# Nanobody recognition of a bacterial threonine–tRNA ligase

The target is a bacterial threonine–tRNA ligase, the enzyme that attaches threonine to its tRNA. The sequence used may represent a single domain.

Target sequence: MIHRACFGSIERFIGIIIENFAGAFPLWLAPVQLEILPVNKVHNEHAKKLEEQLEELGIRCEVDTREEKLGYRLREAQMNKIPYSLVIGDKECEENTITYRKYATKEQITISYDEFVKKILHEIKTKELLVK

The binder is a 124-residue nanobody, numbered sequentially along its chain rather than by an antibody scheme.

Starting design: QVQLQESGGGLEQAGDSLRLSCAASGLPLIINAMGWFRQAPGKEREFVAYINWFGGSTYYTNSVKGRFTISRDNAKNTVYLQMNSLKPEDTAVYYCARKRGYRDIEPEERYRYWGQGTQVTVSS

Modelled complex:
């Protein structure tokens, strides 16, 4: 939460954030928080349902259903500095799990949908407790 | 409320250059991707150019690639369209609009908060 006295310079505040993060926003500020990447077109419906569920929780996300190869679409998400990229393949559809990669890391992590949502909502909420 | 205002349109000769501006205003803004569209008389509005929220990715429709350049100045909350080597076919009302992400950049229904447009007329 920004103190009332700070609202008069919101554009300057955003500019300072961009300079300090080079366009890599913290999760709570990112215009698109999650990029959802179905592996191929058979996963598109699951990915779109996931997008709808997450948006209903207030999480800003986007599904990339283009027929470009997964590696290209992942690279593009990294070039756009999206905080989390979610890969949705057969395993994720069958087990209702989330496989994700955080921006600027190489680690790919798989956890349940419920655990992922809890993690993301917690990260969004804690920005109010850790404002420097 | 969010408002977008295009400016810089006018009458030009083929081969000339023109720079359009799109200034945004409103309550605290989250930086978003932006696009330019154009609508010639009697035609559907069509995608021209896209830029992501920090300027790292841009895309152009084929007919303007190499001639038009989209850019942004986030400190001024403004997006620009530099139009070089203008052709009579570029005659249109140009609109700017906001988009949240980088997916599906050409369909106009993916954009929100449209400006009122600025007329560009290019004579032969």
């Amino acid at each position: 939460m920004i103190h009332r006295a700070c609202f008069g310079s919101i554009e300057r505040f955003i500019g300072i954030i961009i300079e300090n993060f080079a366009g890599a926003f913290p999760l709570w500020l990112a215009p698109v928080q999650l990029e959802i990447l179905p592996v191929n077109k058979v996963h598109n419906e699951h990915a779109k349902k996931l997008e709808e569920q997450l948006e209903e929780l207030g999480i800003r996300c986007e599904v990339d259903t283009r027929e470009e190869k997964l590696g290209y679409r992942l690279r593009e998400a990294q070039m756009n500095k999206i905080p989390y990229s979610l890969v949705i393949g057969d395993k994720e559809c069958e087990e209702n799990t989330i496989t994700y990669r955080k921006y600027a890391t190489k680690e790919q992590i798989t956890i349940s949908y419920d655990e992922f949502v809890k993690k993301i909502l917690h990260e969004i909420k804690t920005k109010e407790l850790l404002v420097k | 409320q969010v408002q977008l205002q295009e400016s810089g349109g006018g009458l030009e000769q083929a081969g000339d250059s023109l720079r359009l501006s799109c200034a945004a205003s409103g309550l605290p803004l989250i930086i978003n991707a932006m696009g330019w569209f154009r609508q010639a008389p009697g035609k559907e509005r069509e995608f021209v150019a896209y830029i992501n929220w920090f300027g790292g990715s841009t895309y152009y429709t084929n007919s303007v690639k190499g001639r038009f350049t989209i850019s942004r100045d986030n400190a001024k909350n403004t997006v620009y369209l530099q139009m070089n080597s203008l052709k009579p076919e570029d005659t249109a009302v140009y609109y700017c609009a906001r988009k949240r992400g980088y997916r599906d950049i050409e369909p106009e229904e993916r954009y929100r908060y449209w400006g009122q447009g600025t007329q560009v007329t290019v004579s032969s």

The site spans helices, strands and loops of the target. It combines a nonpolar surface (I10, I14, F25, P31, I82) with polar and charged residues (E35, E55, R60, E62, D64, R66, E76, N80). All structures and effects on binding described here come from computational prediction, not from measurement.

Round 1. R100Y is predicted to impair binding severely relative to the starting design. In CDR3, R100 forms a salt bridge with target E55 and rests against target P31 and R60. Tyrosine cannot supply the positive charge, which may explain why the variant has no reliable pose.

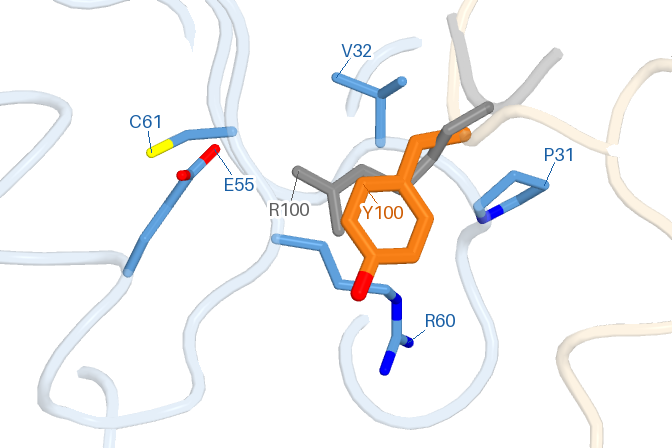
R100Y near target P31, E55 and R60, with the old side chain gray, the new one orange and target residues blue. In every panel, a dashed line is a polar contact in that particular model; the description keeps to bonds found in a majority of the models.

Round 2. G101F also brings a large predicted loss of binding. This CDR3 glycine only grazes target V32 and E62, and with phenylalanine the binder cannot be placed with confidence. The loop may lack room for a ring, or may need glycine's backbone freedom.

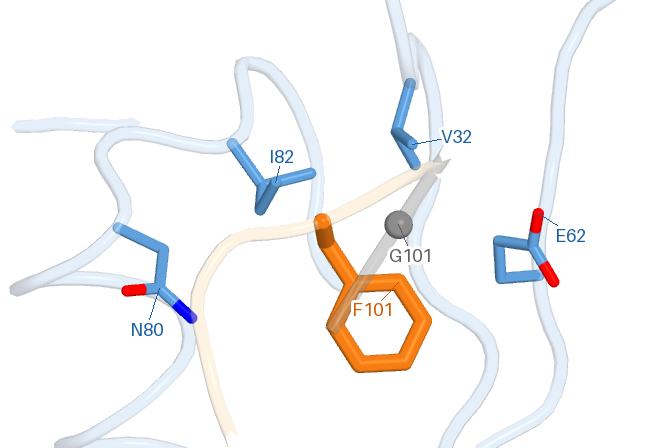
G101F with target V32, E62, N80 and I82.

Round 3. F54H+R100L is predicted to impair binding greatly. In CDR2, F54 lies against target G23, N80 and K81, and histidine offers a smaller, more polar ring. Leucine cannot reproduce the salt bridge from R100 to target E55. No dependable pose emerges, and either replacement could be responsible.

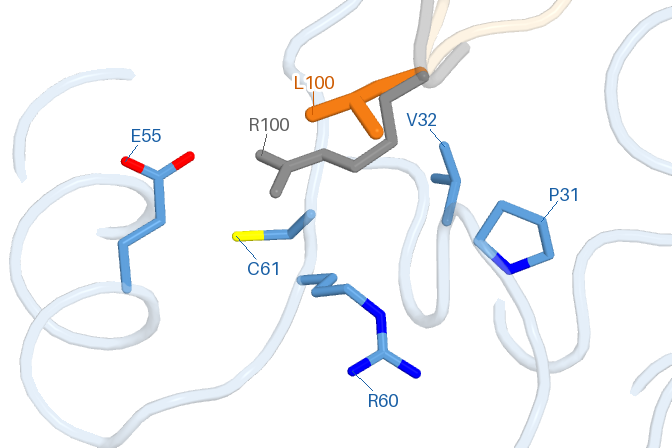
R100L with target P31, E55 and R60.

Round 4. With Y102Q+R103L, predicted binding is sharply impaired. In CDR3, Y102 hydrogen-bonds to target E35 and fits against E35, E76, A77, N80 and I82. Its neighbor R103 touches target E62 and D64, and both binder residues make backbone hydrogen bonds to E62. The variant's pose is too uncertain to separate the two effects.

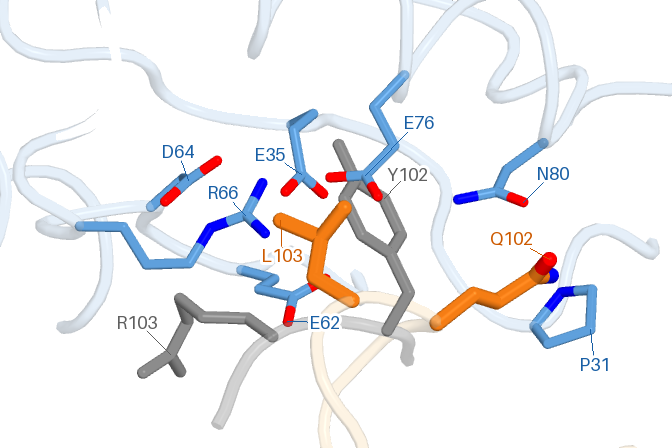
Y102Q+R103L with target E35, E62, D64, E76 and N80.

Round 5. R103L alone is predicted to improve binding. Leucine keeps the packing against target E62 and D64 and adds R66, although the backbone hydrogen bonds from binder positions 102 and 103 to E62 disappear. A neutral side chain plausibly sits more comfortably beside the positive R66. The result points to Y102Q as the likely problem in round 4, and the R103L variant becomes the best design so far.

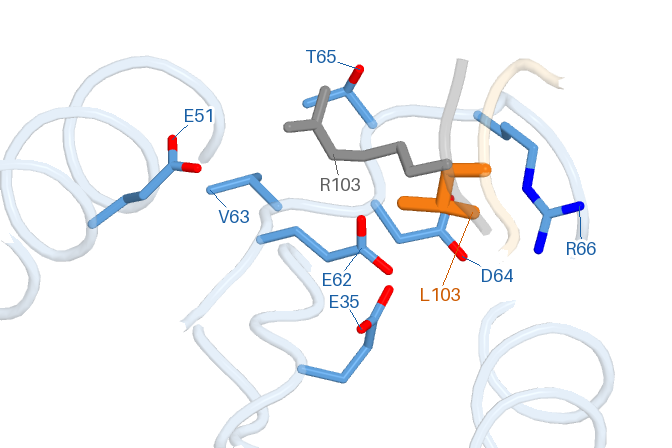
R103L with target E62, D64 and R66.

Round 6. L27Y, made on this new background, is predicted to impair binding heavily. L27 in CDR1 merely brushes target I10, and tyrosine finds no consistent partner. So small a contact does not explain so large a loss.

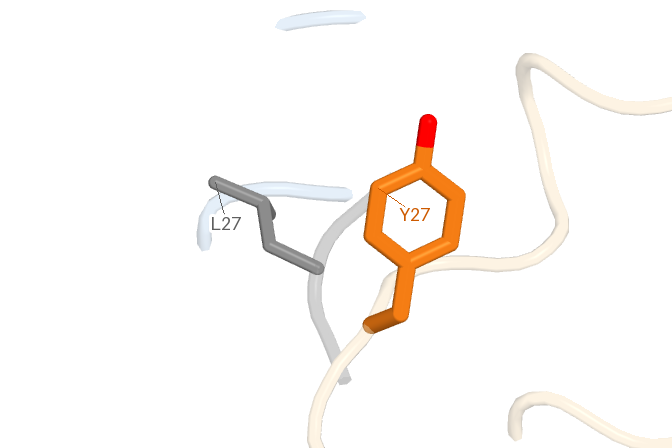
L27Y, with the old binder laid onto the new pose and no target residue close enough to draw.

Round 7. For I31Y+F54Y, the prediction is a severe impairment of binding. In the best design so far, I31 of CDR1 sits against target I14 and F25, while F54 contacts target A22, G23, N80 and K81. Both replacements add bulk and a hydroxyl at packed positions. Either might account for the absence of a trustworthy pose.

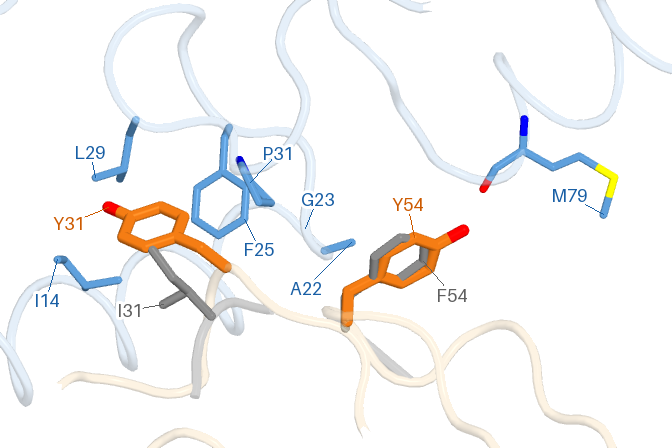
I31Y+F54Y laid onto the earlier design's pose, with target I14, A22, G23 and F25.

Round 8. Y102D is predicted to impair binding greatly. Besides its packing, Y102 now hydrogen-bonds to both target E35 and the backbone of A77. Aspartate is probably too short to do the same, and it would bring negative charge toward target E35 and E76. The binder's placement becomes uncertain.

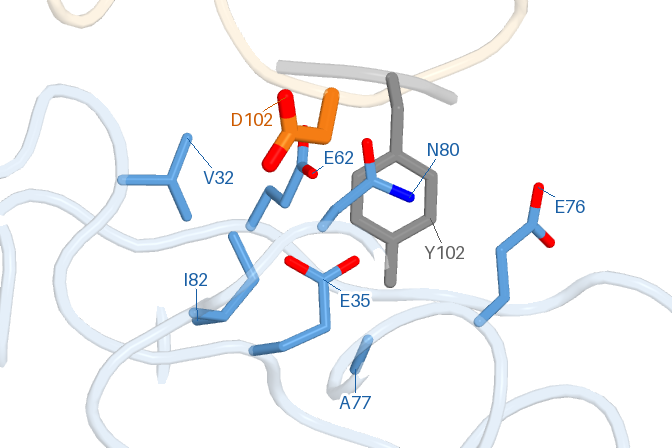
Y102D laid onto the earlier design's pose, with target E35, E76, A77, N80 and I82.

Round 9. W53F+L103R is predicted to impair binding. W53 in CDR2 spans target F25, P31, N80 and I82, whereas phenylalanine retains only P31. The restored arginine forms salt bridges with target E35 and E62 but lies close to the like-charged R66. As the pose shifts, binder F54 moves from target G23 to I14, F25 and P31. Binder I31 leaves target F25, and binder N52 loses its hydrogen bond to target N80. Round 5 suggests that the arginine carries some of the cost, so the share due to W53F is unknown.

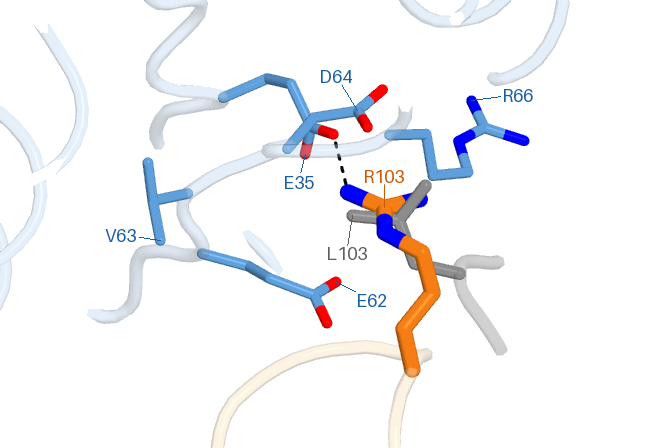
L103R with target E35, E62, D64 and R66.

Round 10. R100E+G101F causes a large predicted impairment of binding, and no credible pose remains. In the best design so far, R100 pairs with target E55, packs against R60 and hydrogen-bonds to the backbone of C61. Glutamate would face E55 with the same charge. However, G101F was already damaging alone in round 2, so the effect of charge reversal is not isolated.

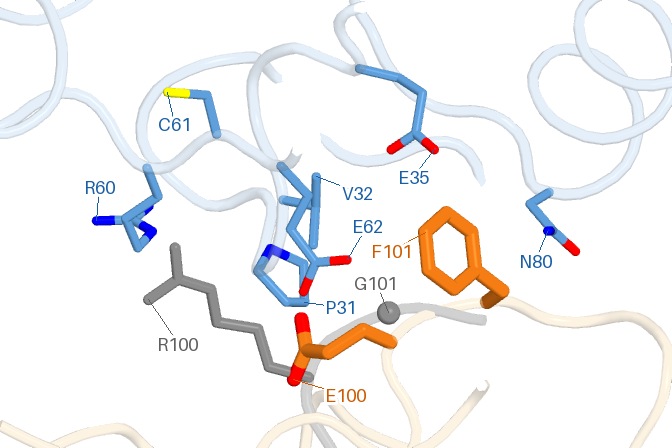
R100E+G101F with target V32, R60, C61 and E62.

Round 11. F54V+Y102K is predicted to impair binding severely. Valine has much less surface than F54 to lay against target A22, G23, N80 and K81. Lysine might seem suited to target E35 and E76, but it lacks the flat ring of Y102. With two aromatic contacts removed and the pose unresolved, neither replacement can be singled out.

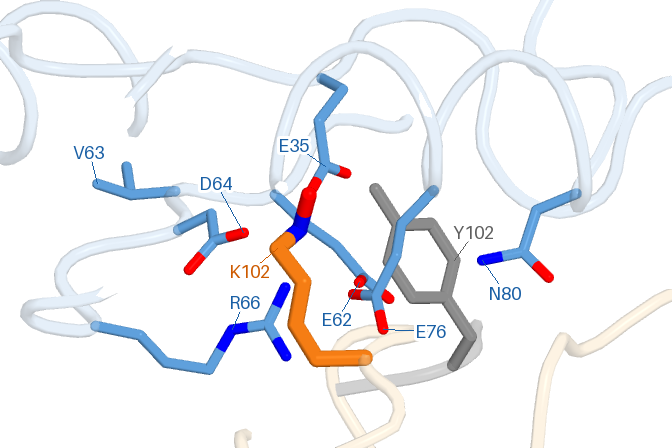
Y102K with target E35, E62, E76 and N80.

Round 12. F54Y by itself strongly impairs predicted binding. The tyrosine holds no stable target contact and the pose shifts. Binder I31 loses target F25, while binder N52 and W53 both lose target N80. The site beside target A22 and G23 seems unable to accommodate the added hydroxyl. This replacement could account for round 7, leaving the effect of I31Y open.

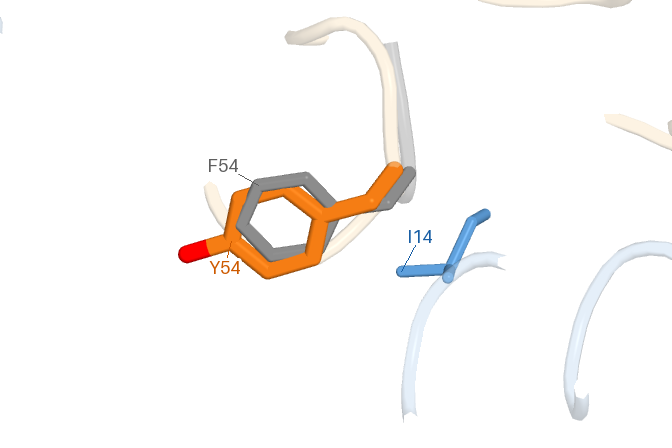
F54Y near target I14, with the old binder laid onto the new pose.

Round 13. Y102T leads to a steep predicted loss of binding, with no well-defined pose. Threonine keeps a hydroxyl, but on a short side chain unlikely to reach target E35 while covering A77, N80 and I82. As with the other replacements here, the missing ring and reach offer a plausible explanation.

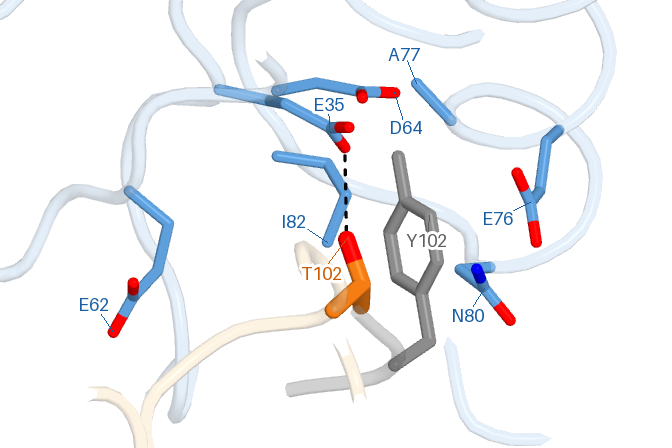
Y102T with target E35, E76, A77, N80 and I82.

Round 14. W53M is predicted to impair binding greatly, and the binder's position again becomes unreliable. Methionine is nonpolar but narrow and flexible. Tryptophan's broad, rigid face is probably needed to cover target F25, P31, N80 and I82 together, a reading consistent with the reduced reach of phenylalanine in round 9.

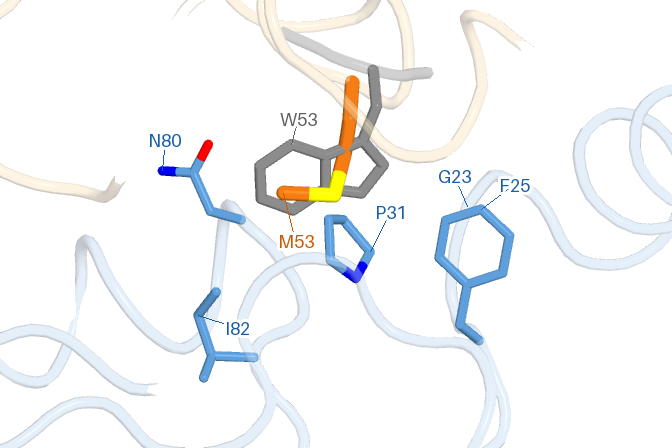
W53M laid onto the earlier design's pose, with target F25, P31, N80 and I82.

Round 15. F54M is predicted to impair binding, though less than F54Y. Methionine keeps target G23 and reaches I17 and F25, but gives up A22, N80 and K81. Binder R100 also gains a contact with target V32. A flexible nonpolar chain apparently finds alternative packing without matching the fit of the phenyl ring.

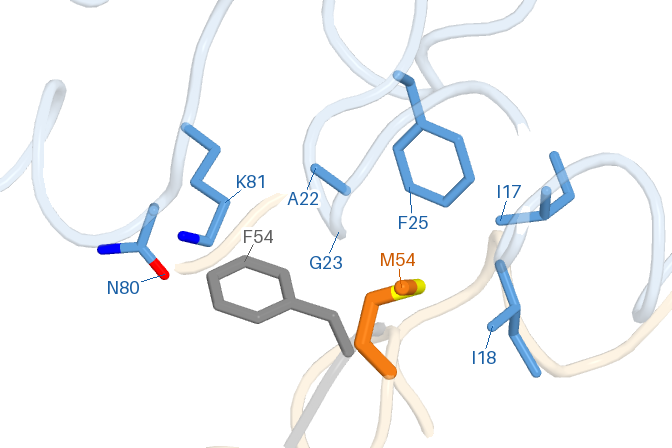
F54M with target I17, G23, F25, N80 and K81.

Round 16. L27N+I31P is predicted to improve binding greatly, and both replacements are kept. Asparagine loses the faint contact of L27 with target I10, while proline packs against target I14 and F25 as isoleucine did. The new contacts arise elsewhere: binder I30 meets target L29 and P31, and binder framework residue N77 meets target E11. Proline may hold CDR1 in a favorable shape, but neither replacement is tested alone.

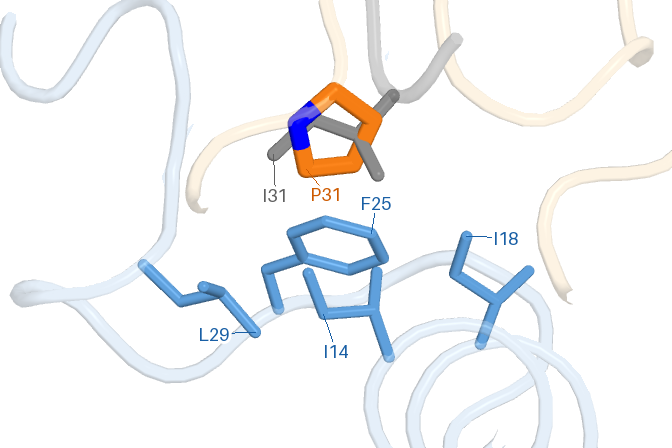
I31P with target I14, I18, F25 and L29.

The best design overall carries L27N+I31P+R103L. It is predicted to bind far better than the starting design, and its interface is modelled with confidence.

Final design: QVQLQESGGGLEQAGDSLRLSCAASGNPLIPNAMGWFRQAPGKEREFVAYINWFGGSTYYTNSVKGRFTISRDNAKNTVYLQMNSLKPEDTAVYYCARKRGYLDIEPEERYRYWGQGTQVTVSS

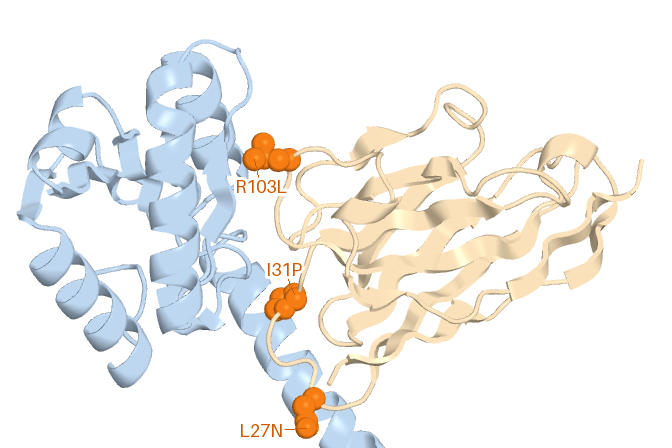
The final complex, with the target pale blue, the binder pale orange and the side chains that differ from the start as orange spheres.

The predictions favor a binder that keeps three aromatic residues. W53 covers target F25, P31 and N80. F54 lays a ring without a hydroxyl against target G23, N80 and K81. Y102 combines broad packing with hydrogen bonds to target E35 and the backbone of A77. Around these, binder N52 hydrogen-bonds to target N80, and R100 supplies a long, positive side chain for target E55. At binder position 103, neutral leucine is preferred to arginine beside target E62, D64 and R66.

In CDR1, the predictions favor N27 and P31 as a pair, with binder L29, I30 and P31 covering target I10, I14, F25, L29 and P31. Framework N74 and N77 add contacts with target I18 and E11. The changes to avoid are tyrosine at binder positions 27, 54 or 100, a bulky ring in place of G101, and smaller or more flexible substitutes for the three aromatic residues.